# Tuning a minibinder against a HicB-like antitoxin

The target was the HicB-like antitoxin of toxin-antitoxin system domain-containing protein.

Target sequence: MKSYVFRVVIEEDSFEDGGQAYHAYCPALAGCHTWGHTSEEALVNIQEAVELYVEDLIESSGEIPTDPSKGAVEFDTPSVVVNV

Starting minibinder: MEELLKRAERIKRRARKRLRRDPEALRIFSEFAEEVKERIRRGEVRSAERVNELLYRGLSIIKMFLARGSDQYYPELERLLR

Predicted structure:
Amino acid sequence: MKSYVFRVVIEEDSFEDGGQAYHAYCPALAGCHTWGHTSEEALVNIQEAVELYVEDLIESSGEIPTDPSKGAVEFDTPSVVVNV
Amino acid sequence: MEELLKRAERIKRRARKRLRRDPEALRIFSEFAEEVKERIRRGEVRSAERVNELLYRGLSIIKMFLARGSDQYYPELERLLR
């Protein structure tokens, strides 16, 4: 079993109506952006988007970008991620 | 063009599987994904990155507003398409 770990960025933003938003994106995955009403929701949403993105890459090209300079790493084993 | 349409269709299919238990979100997202494909056909969407951005941001917008019982996803989707 392999694991892939992706750095994500969460930043404050606003919705069209001016309401508070959080924008999340994954630098290693071009176009992988999501939103949330809170930073926690944005994190959940980007996790789902990254999963979908990786599933698509496996189906289409079979190559997952693991560029450490963009915070993407592959491991041969399971991984645990801790956000503090 | 053909590569972008195939990409949009793959993302649409995978996202729809995750929406199986939410028929309103599934319908709205499917309609949005078809609009994205139409814009690809018209030459208005021309990169894989833009296809990804439209579909993943659109998915999150639809899901999170519908989860709150809101139709405010519509202006956000319009802004995204601009």

All structures were computed, and whether a mutation strengthened, weakened or preserved binding was predicted rather than measured.

## Helix 3 and the target's His37 and Leu52

The first mutant carried R68H. Binder Arg68 had rested against target His37, hydrogen-bonded to it and formed a salt bridge with target Glu41. The predicted effect was negative, so the starting design remained the reference, the best design so far. Histidine still met both partners, but it lost the hydrogen bond to His37 and traded the salt bridge for a hydrogen bond, probably a weaker arrangement.

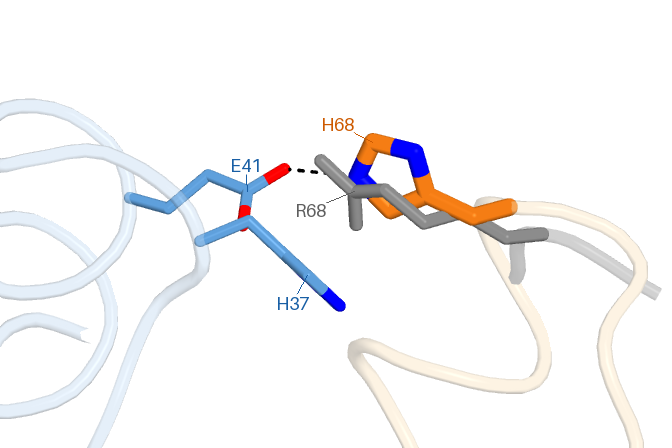
R68H, with the old side chain in gray, the new one in orange and target His37 and Glu41 in blue. Only one of the repeated predictions is pictured each time, with dashes for its possible hydrogen bonds; a bond that most other predictions lack is treated as absent in the text.

M64I changed a methionine nestled among target Phe15, Trp35, Gly36, His37 and Glu41. Predicted affinity increased, and this mutant became the reference. Isoleucine touched the same residues, so its stiffer side chain may have filled this largely aromatic site at a lower cost in flexibility. Elsewhere, binder Arg7 gained a salt bridge and Arg68 lost one.

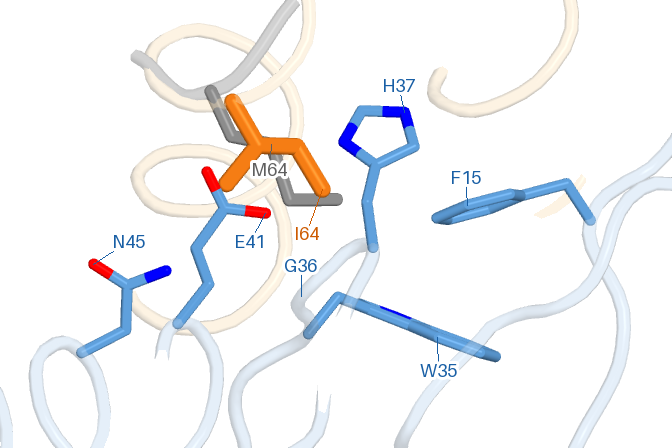
M64I among target Phe15, Trp35, Gly36, His37, Glu41 and Asn45.

L59F enlarged a leucine that only grazed target Leu52. The mutation was predicted to be tolerated, but brought no gain and was not kept. The ring lay against target Glu48 and Leu52, contacts that apparently added little.

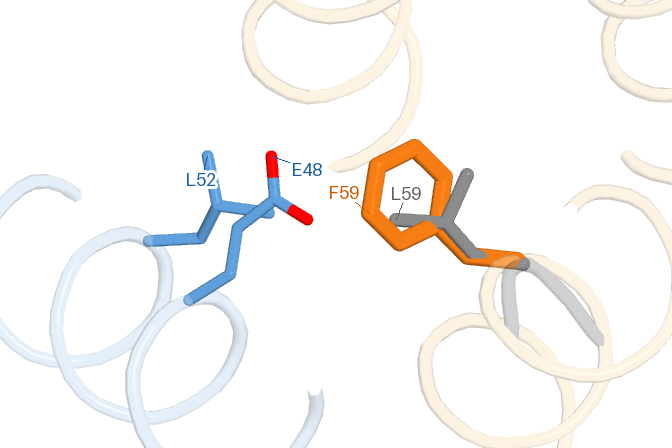
L59F beside target Glu48 and Leu52.

## The target's acidic helix and the strand around Trp35

R18H, E49F and F65S came together. On the target, the arginine had paired with Glu48, Glu51 and Glu55, the glutamate had touched Ala30, and the phenylalanine had leaned on Phe15 and His37. This mutant was predicted to bind far worse. It could not be placed reliably on the target; losing both charge pairing and aromatic packing is a plausible cause, though no single mutation can be blamed.

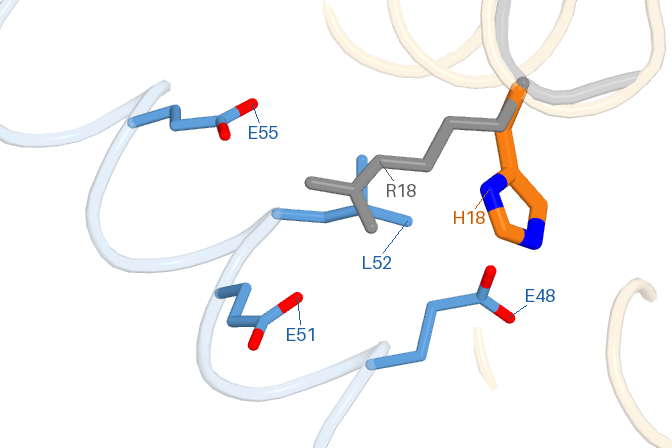
R18H laid onto the reference's pose, with target Glu48, Glu51, Leu52 and Glu55.

Next came E53K, R57V and S60Y in helix 3. Binder Glu53 had shared a backbone hydrogen bond with target Gly31, binder Arg57 had contacted target His23, His33 and Trp35, and binder Ser60 had met target Thr34, Trp35 and Asn45. Predicted affinity decreased. Lysine preserved the backbone bond and tyrosine reached target Glu48 and Ala49, but valine made none of the arginine's hydrogen bonds. The individual effects could not be separated here.

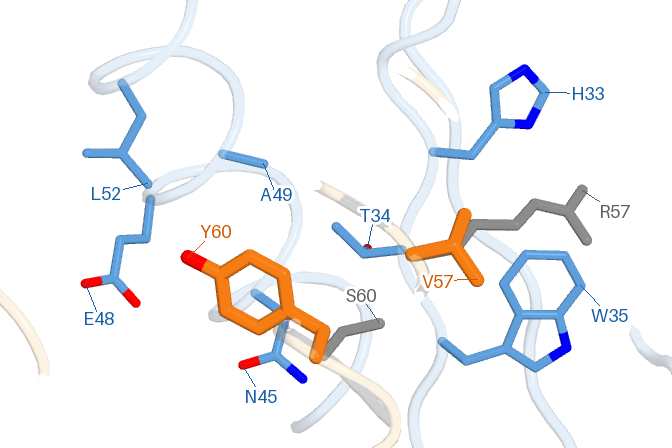
S60Y and R57V with target His33, Thr34, Trp35, Asn45, Glu48, Ala49 and Leu52.

R57V was then tried alone, replacing the arginine that had hydrogen-bonded to target His23 and His33 and lain against Trp35. The predicted effect was strongly negative, and no dependable complex emerged. Valine branches right beside the backbone, which may be awkward where the binder's helix runs close to the target's strand.

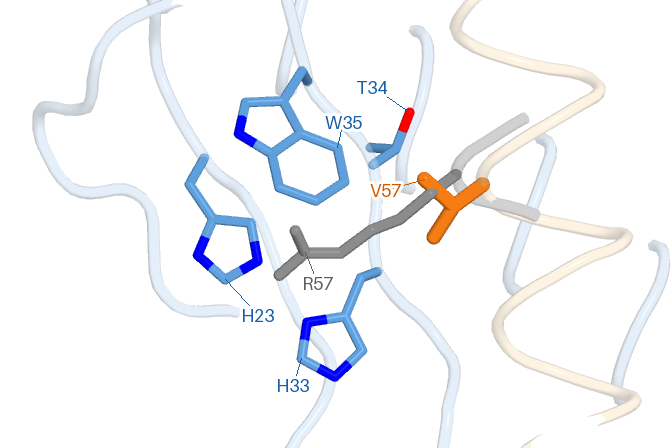
R57V near target His23, His33, Thr34 and Trp35.

In helix 1, R14H replaced an arginine that formed salt bridges with target Glu55 and Glu59. Predicted affinity was about unchanged, and the reference stood. Histidine touched target Glu55 and Asp56 and hydrogen-bonded to Glu59, suggesting that a positive charge was dispensable here.

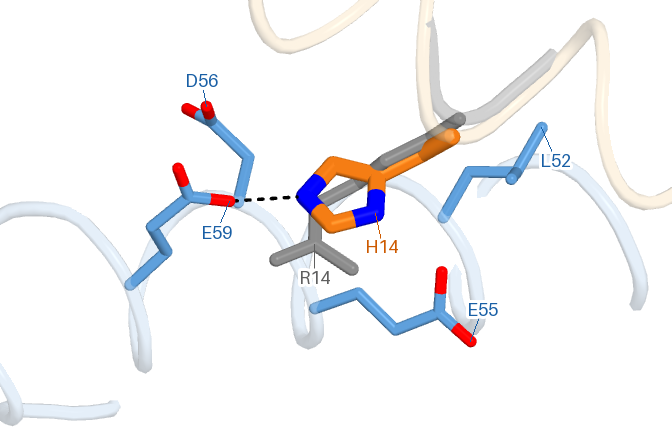
R14H facing target Leu52, Glu55, Asp56 and Glu59.

E49H and I64N altered the glutamate beside target Ala30 and the isoleucine in the site around target Phe15 and Trp35. The pair was predicted to be very damaging. Histidine added a contact with target Gly31, while asparagine hydrogen-bonded to target Asn45 and the Trp35 backbone but gave up the isoleucine's packing. That lost nonpolar contact is the likelier cause, although it was not tested alone.

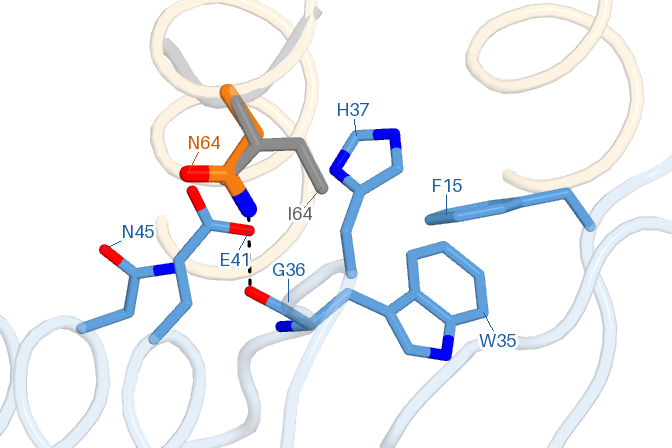
I64N among target Phe15, Trp35, Gly36, His37, Glu41 and Asn45.

S60Y was also tested by itself. The serine had touched target Thr34 and Asn45 and hydrogen-bonded to the Trp35 backbone. The mutant was predicted to bind better and became the reference. Tyrosine gave up that bond but kept the other contacts, extended to target Glu48 and Ala49, and hydrogen-bonded to Glu48. It probably filled space between the target's strand and helix, a benefit that its companions in the earlier triple mutant had apparently masked.

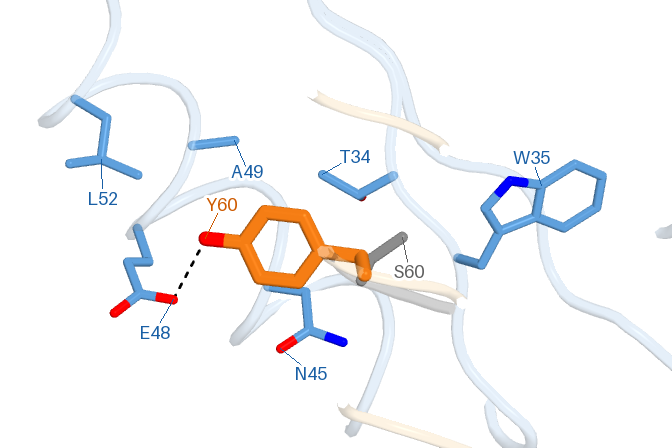
S60Y with target Thr34, Trp35, Asn45, Glu48, Ala49 and Leu52.

R18K swapped one positive residue for another at the position bridging target Glu48, Glu51 and Glu55. The predicted effect was neutral, and arginine stayed. Lysine retained only the contact with target Leu52, so a positive charge near these acids may have mattered more than any particular salt bridge.

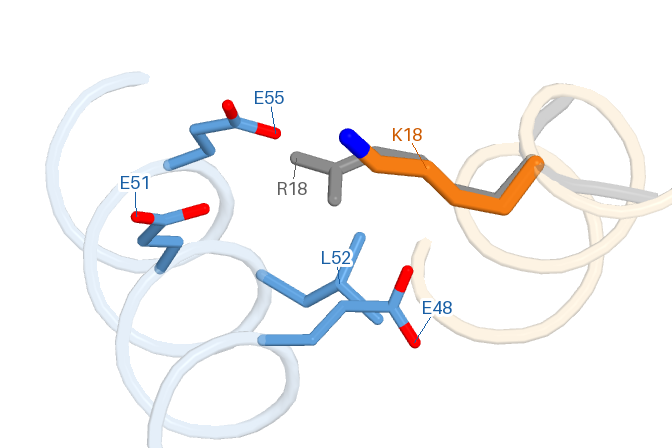
R18K near target Glu48, Glu51, Leu52 and Glu55.

## Around the target's Phe15

I61K replaced an isoleucine that sat against target Phe15 and Trp35. Predicted affinity decreased sharply. There was no trustworthy bound structure to inspect, but burying a charged amine against these rings would likely carry a high cost in lost hydration.

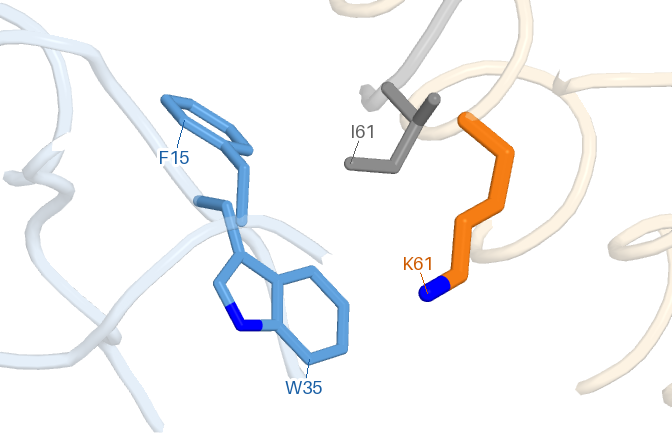
I61K beside target Phe15 and Trp35.

Another mutant combined Y56A, F65I and E76F. On the target, the tyrosine had covered Ala49, Leu52 and Tyr53, the phenylalanine Phe15 and His37, and the glutamate Phe15 and Glu16. The combination was predicted to be severely damaging, and its binding geometry was uncertain. Removing two aromatic rings from helix 3 may have hollowed out the interface, though each mutation's share is unknown.

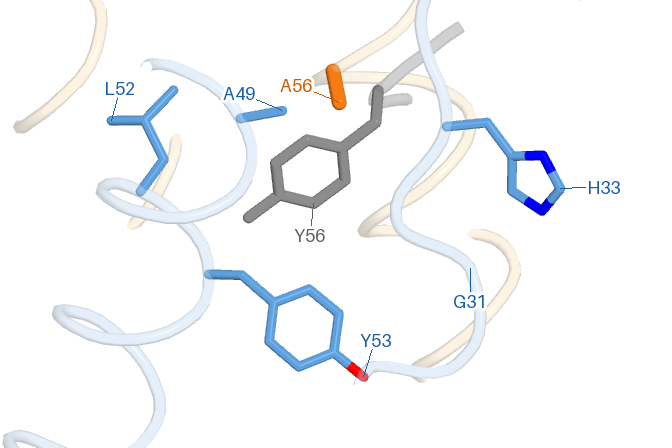
Y56A with target Gly31, His33, Ala49, Leu52 and Tyr53.

E53S and F65W changed the glutamate next to target Gly31 and His33 and the phenylalanine on target Phe15 and His37. The predicted effect was positive, and both entered the reference. Serine kept the backbone bond to Gly31, tryptophan kept the phenylalanine's partners, and binder Arg79 now touched target Phe15. Either the broader ring or one less negative charge near an acidic target could have helped.

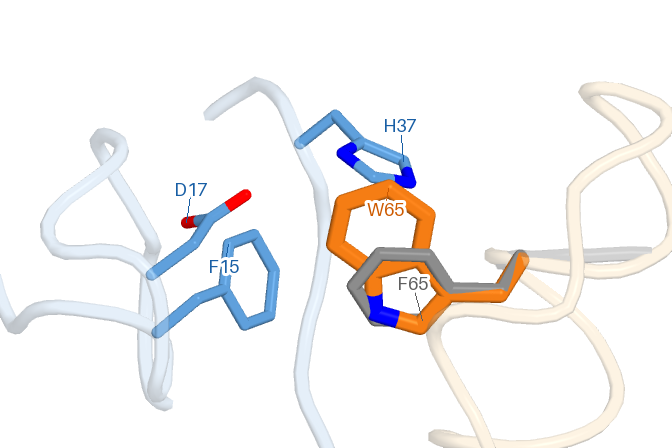
F65W with target Phe15, Asp17 and His37.

L59F was then paired with the reversal W65F. The leucine had brushed target Leu52, and the tryptophan had lain on target Phe15 and His37. This mutant was predicted to bind worse. Binder Phe59 scarcely reached target Glu48, binder Phe65 held the tryptophan's partners, and binder Arg79 lost its contact with target Phe15. Either mutation might have been responsible.

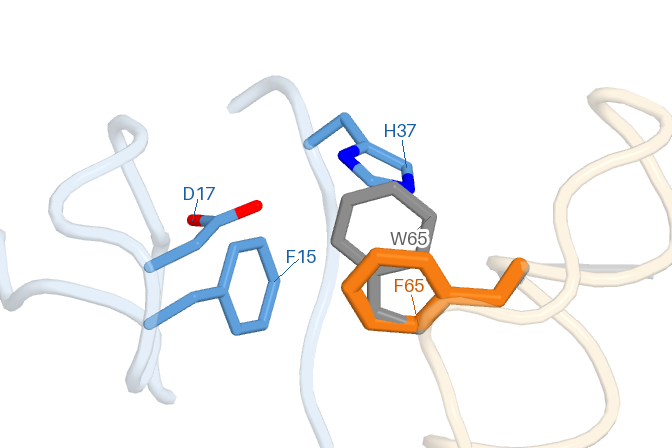
W65F with target Phe15, Asp17 and His37.

## Along the acidic helix and out to the edges

R18F put an aromatic ring in place of the arginine paired with target Glu48, Glu51 and Glu55. Predicted affinity decreased. Phenylalanine rested on target Glu48 and Leu52, and binder Lys17 picked up a salt bridge to target Glu55. Since lysine had been tolerated at position 18, the missing charge was the likely problem.

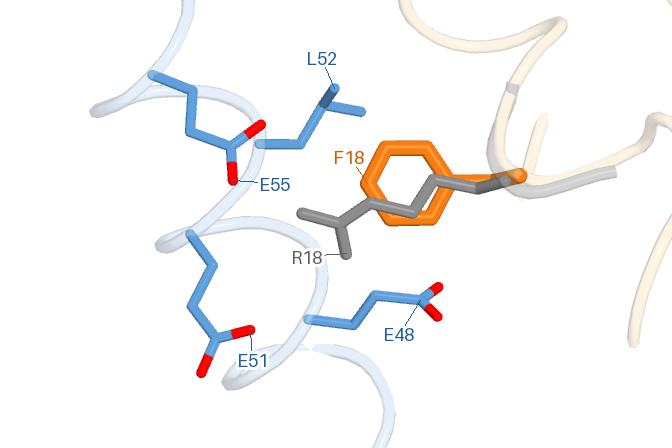
R18F near target Glu48, Glu51, Leu52 and Glu55.

L59F returned alone, again replacing a leucine in marginal contact with target Leu52. This time it was predicted to be damaging. The ring merely skimmed target Glu48, without the packing it had found earlier. Perhaps binder Tyr60, which now occupied that surface, left it less room.

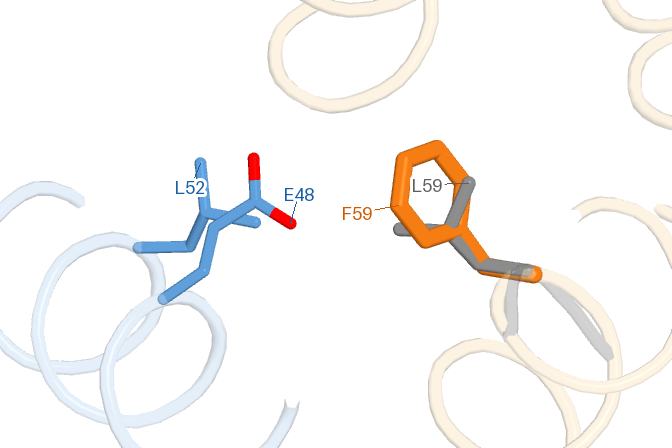
L59F next to target Glu48 and Leu52.

R14L, R57G and W65F were made together. Binder Arg14 had bridged target Glu55 and Glu59, binder Arg57 had contacted target His33 and Trp35, and binder Trp65 had covered target Phe15 and His37. The set was predicted to be advantageous and became the reference. Leucine lay along target Glu55, Asp56 and Glu59, and phenylalanine kept the tryptophan's partners. Glycine made almost no contact, but binder Ser53 gained hydrogen bonds to target His33. Unlike valine, glycine may have let the helix settle against the strand, although no one mutation can take the credit.

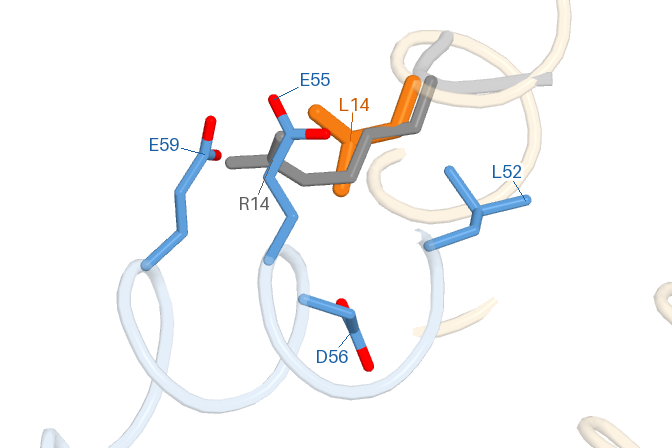
R14L facing target Leu52, Glu55, Asp56 and Glu59.

R13D, F65L and R82H changed, respectively, an arginine paired with target Glu59, the phenylalanine on target Phe15 and His37, and an arginine paired with target Glu16. The mutant was predicted to bind much worse. Neither aspartate nor histidine held a lasting contact, and leucine reached only Phe15. The losses of charge pairing and packing probably added up.

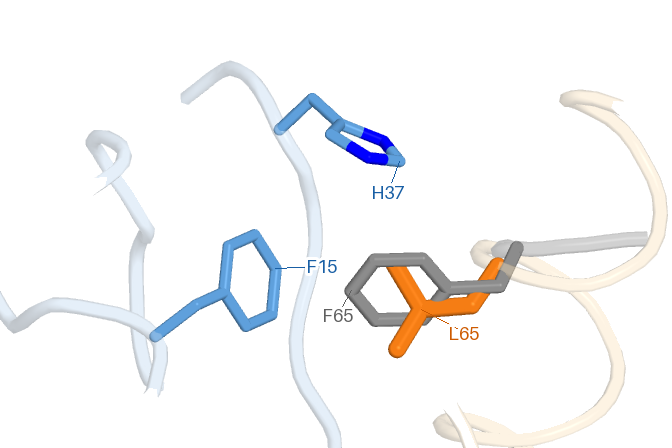
F65L beside target Phe15 and His37.

## The whole interface

The best design overall carried R14L, E53S, R57G, S60Y and M64I. It was predicted to bind far better than the starting design, with a confidently modelled interface.

Final minibinder: MEELLKRAERIKRLARKRLRRDPEALRIFSEFAEEVKERIRRGEVRSAERVNSLLYGGLYIIKIFLARGSDQYYPELERLLR

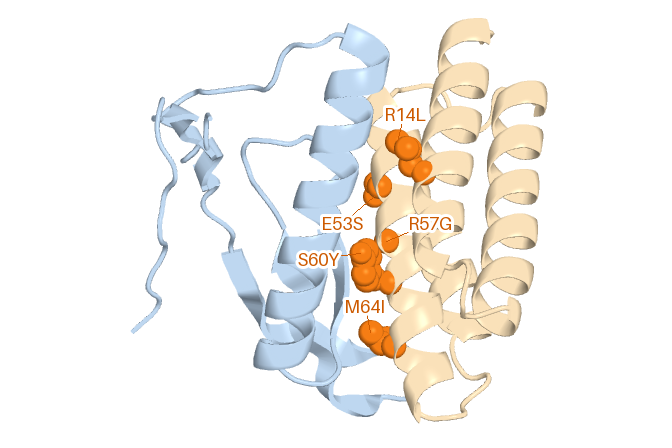
The final complex, with the target in pale blue, the binder in pale orange and side chains that differ from the start as orange spheres.

The predictions favored a nonpolar and aromatic core on binder helix 3: Tyr56 against the target's helix, Tyr60 spanning helix and strand, Ile61 and Ile64 on target Trp35, and phenylalanine or tryptophan at position 65 against target Phe15 and His37. Around that core they favored positive residues, with arginine or lysine at binder position 18, arginine at 68 and, less certainly, arginines at 13 and 82. Binder position 14 needed no charge, while small residues at 53 and 57 were favored in combination with other changes.

They argued against polar or charged side chains at binder position 61 and probably 64, valine at 57, phenylalanine at 18 or, in the later designs, at 59, and combinations that stripped aromatic rings from positions 56 and 65.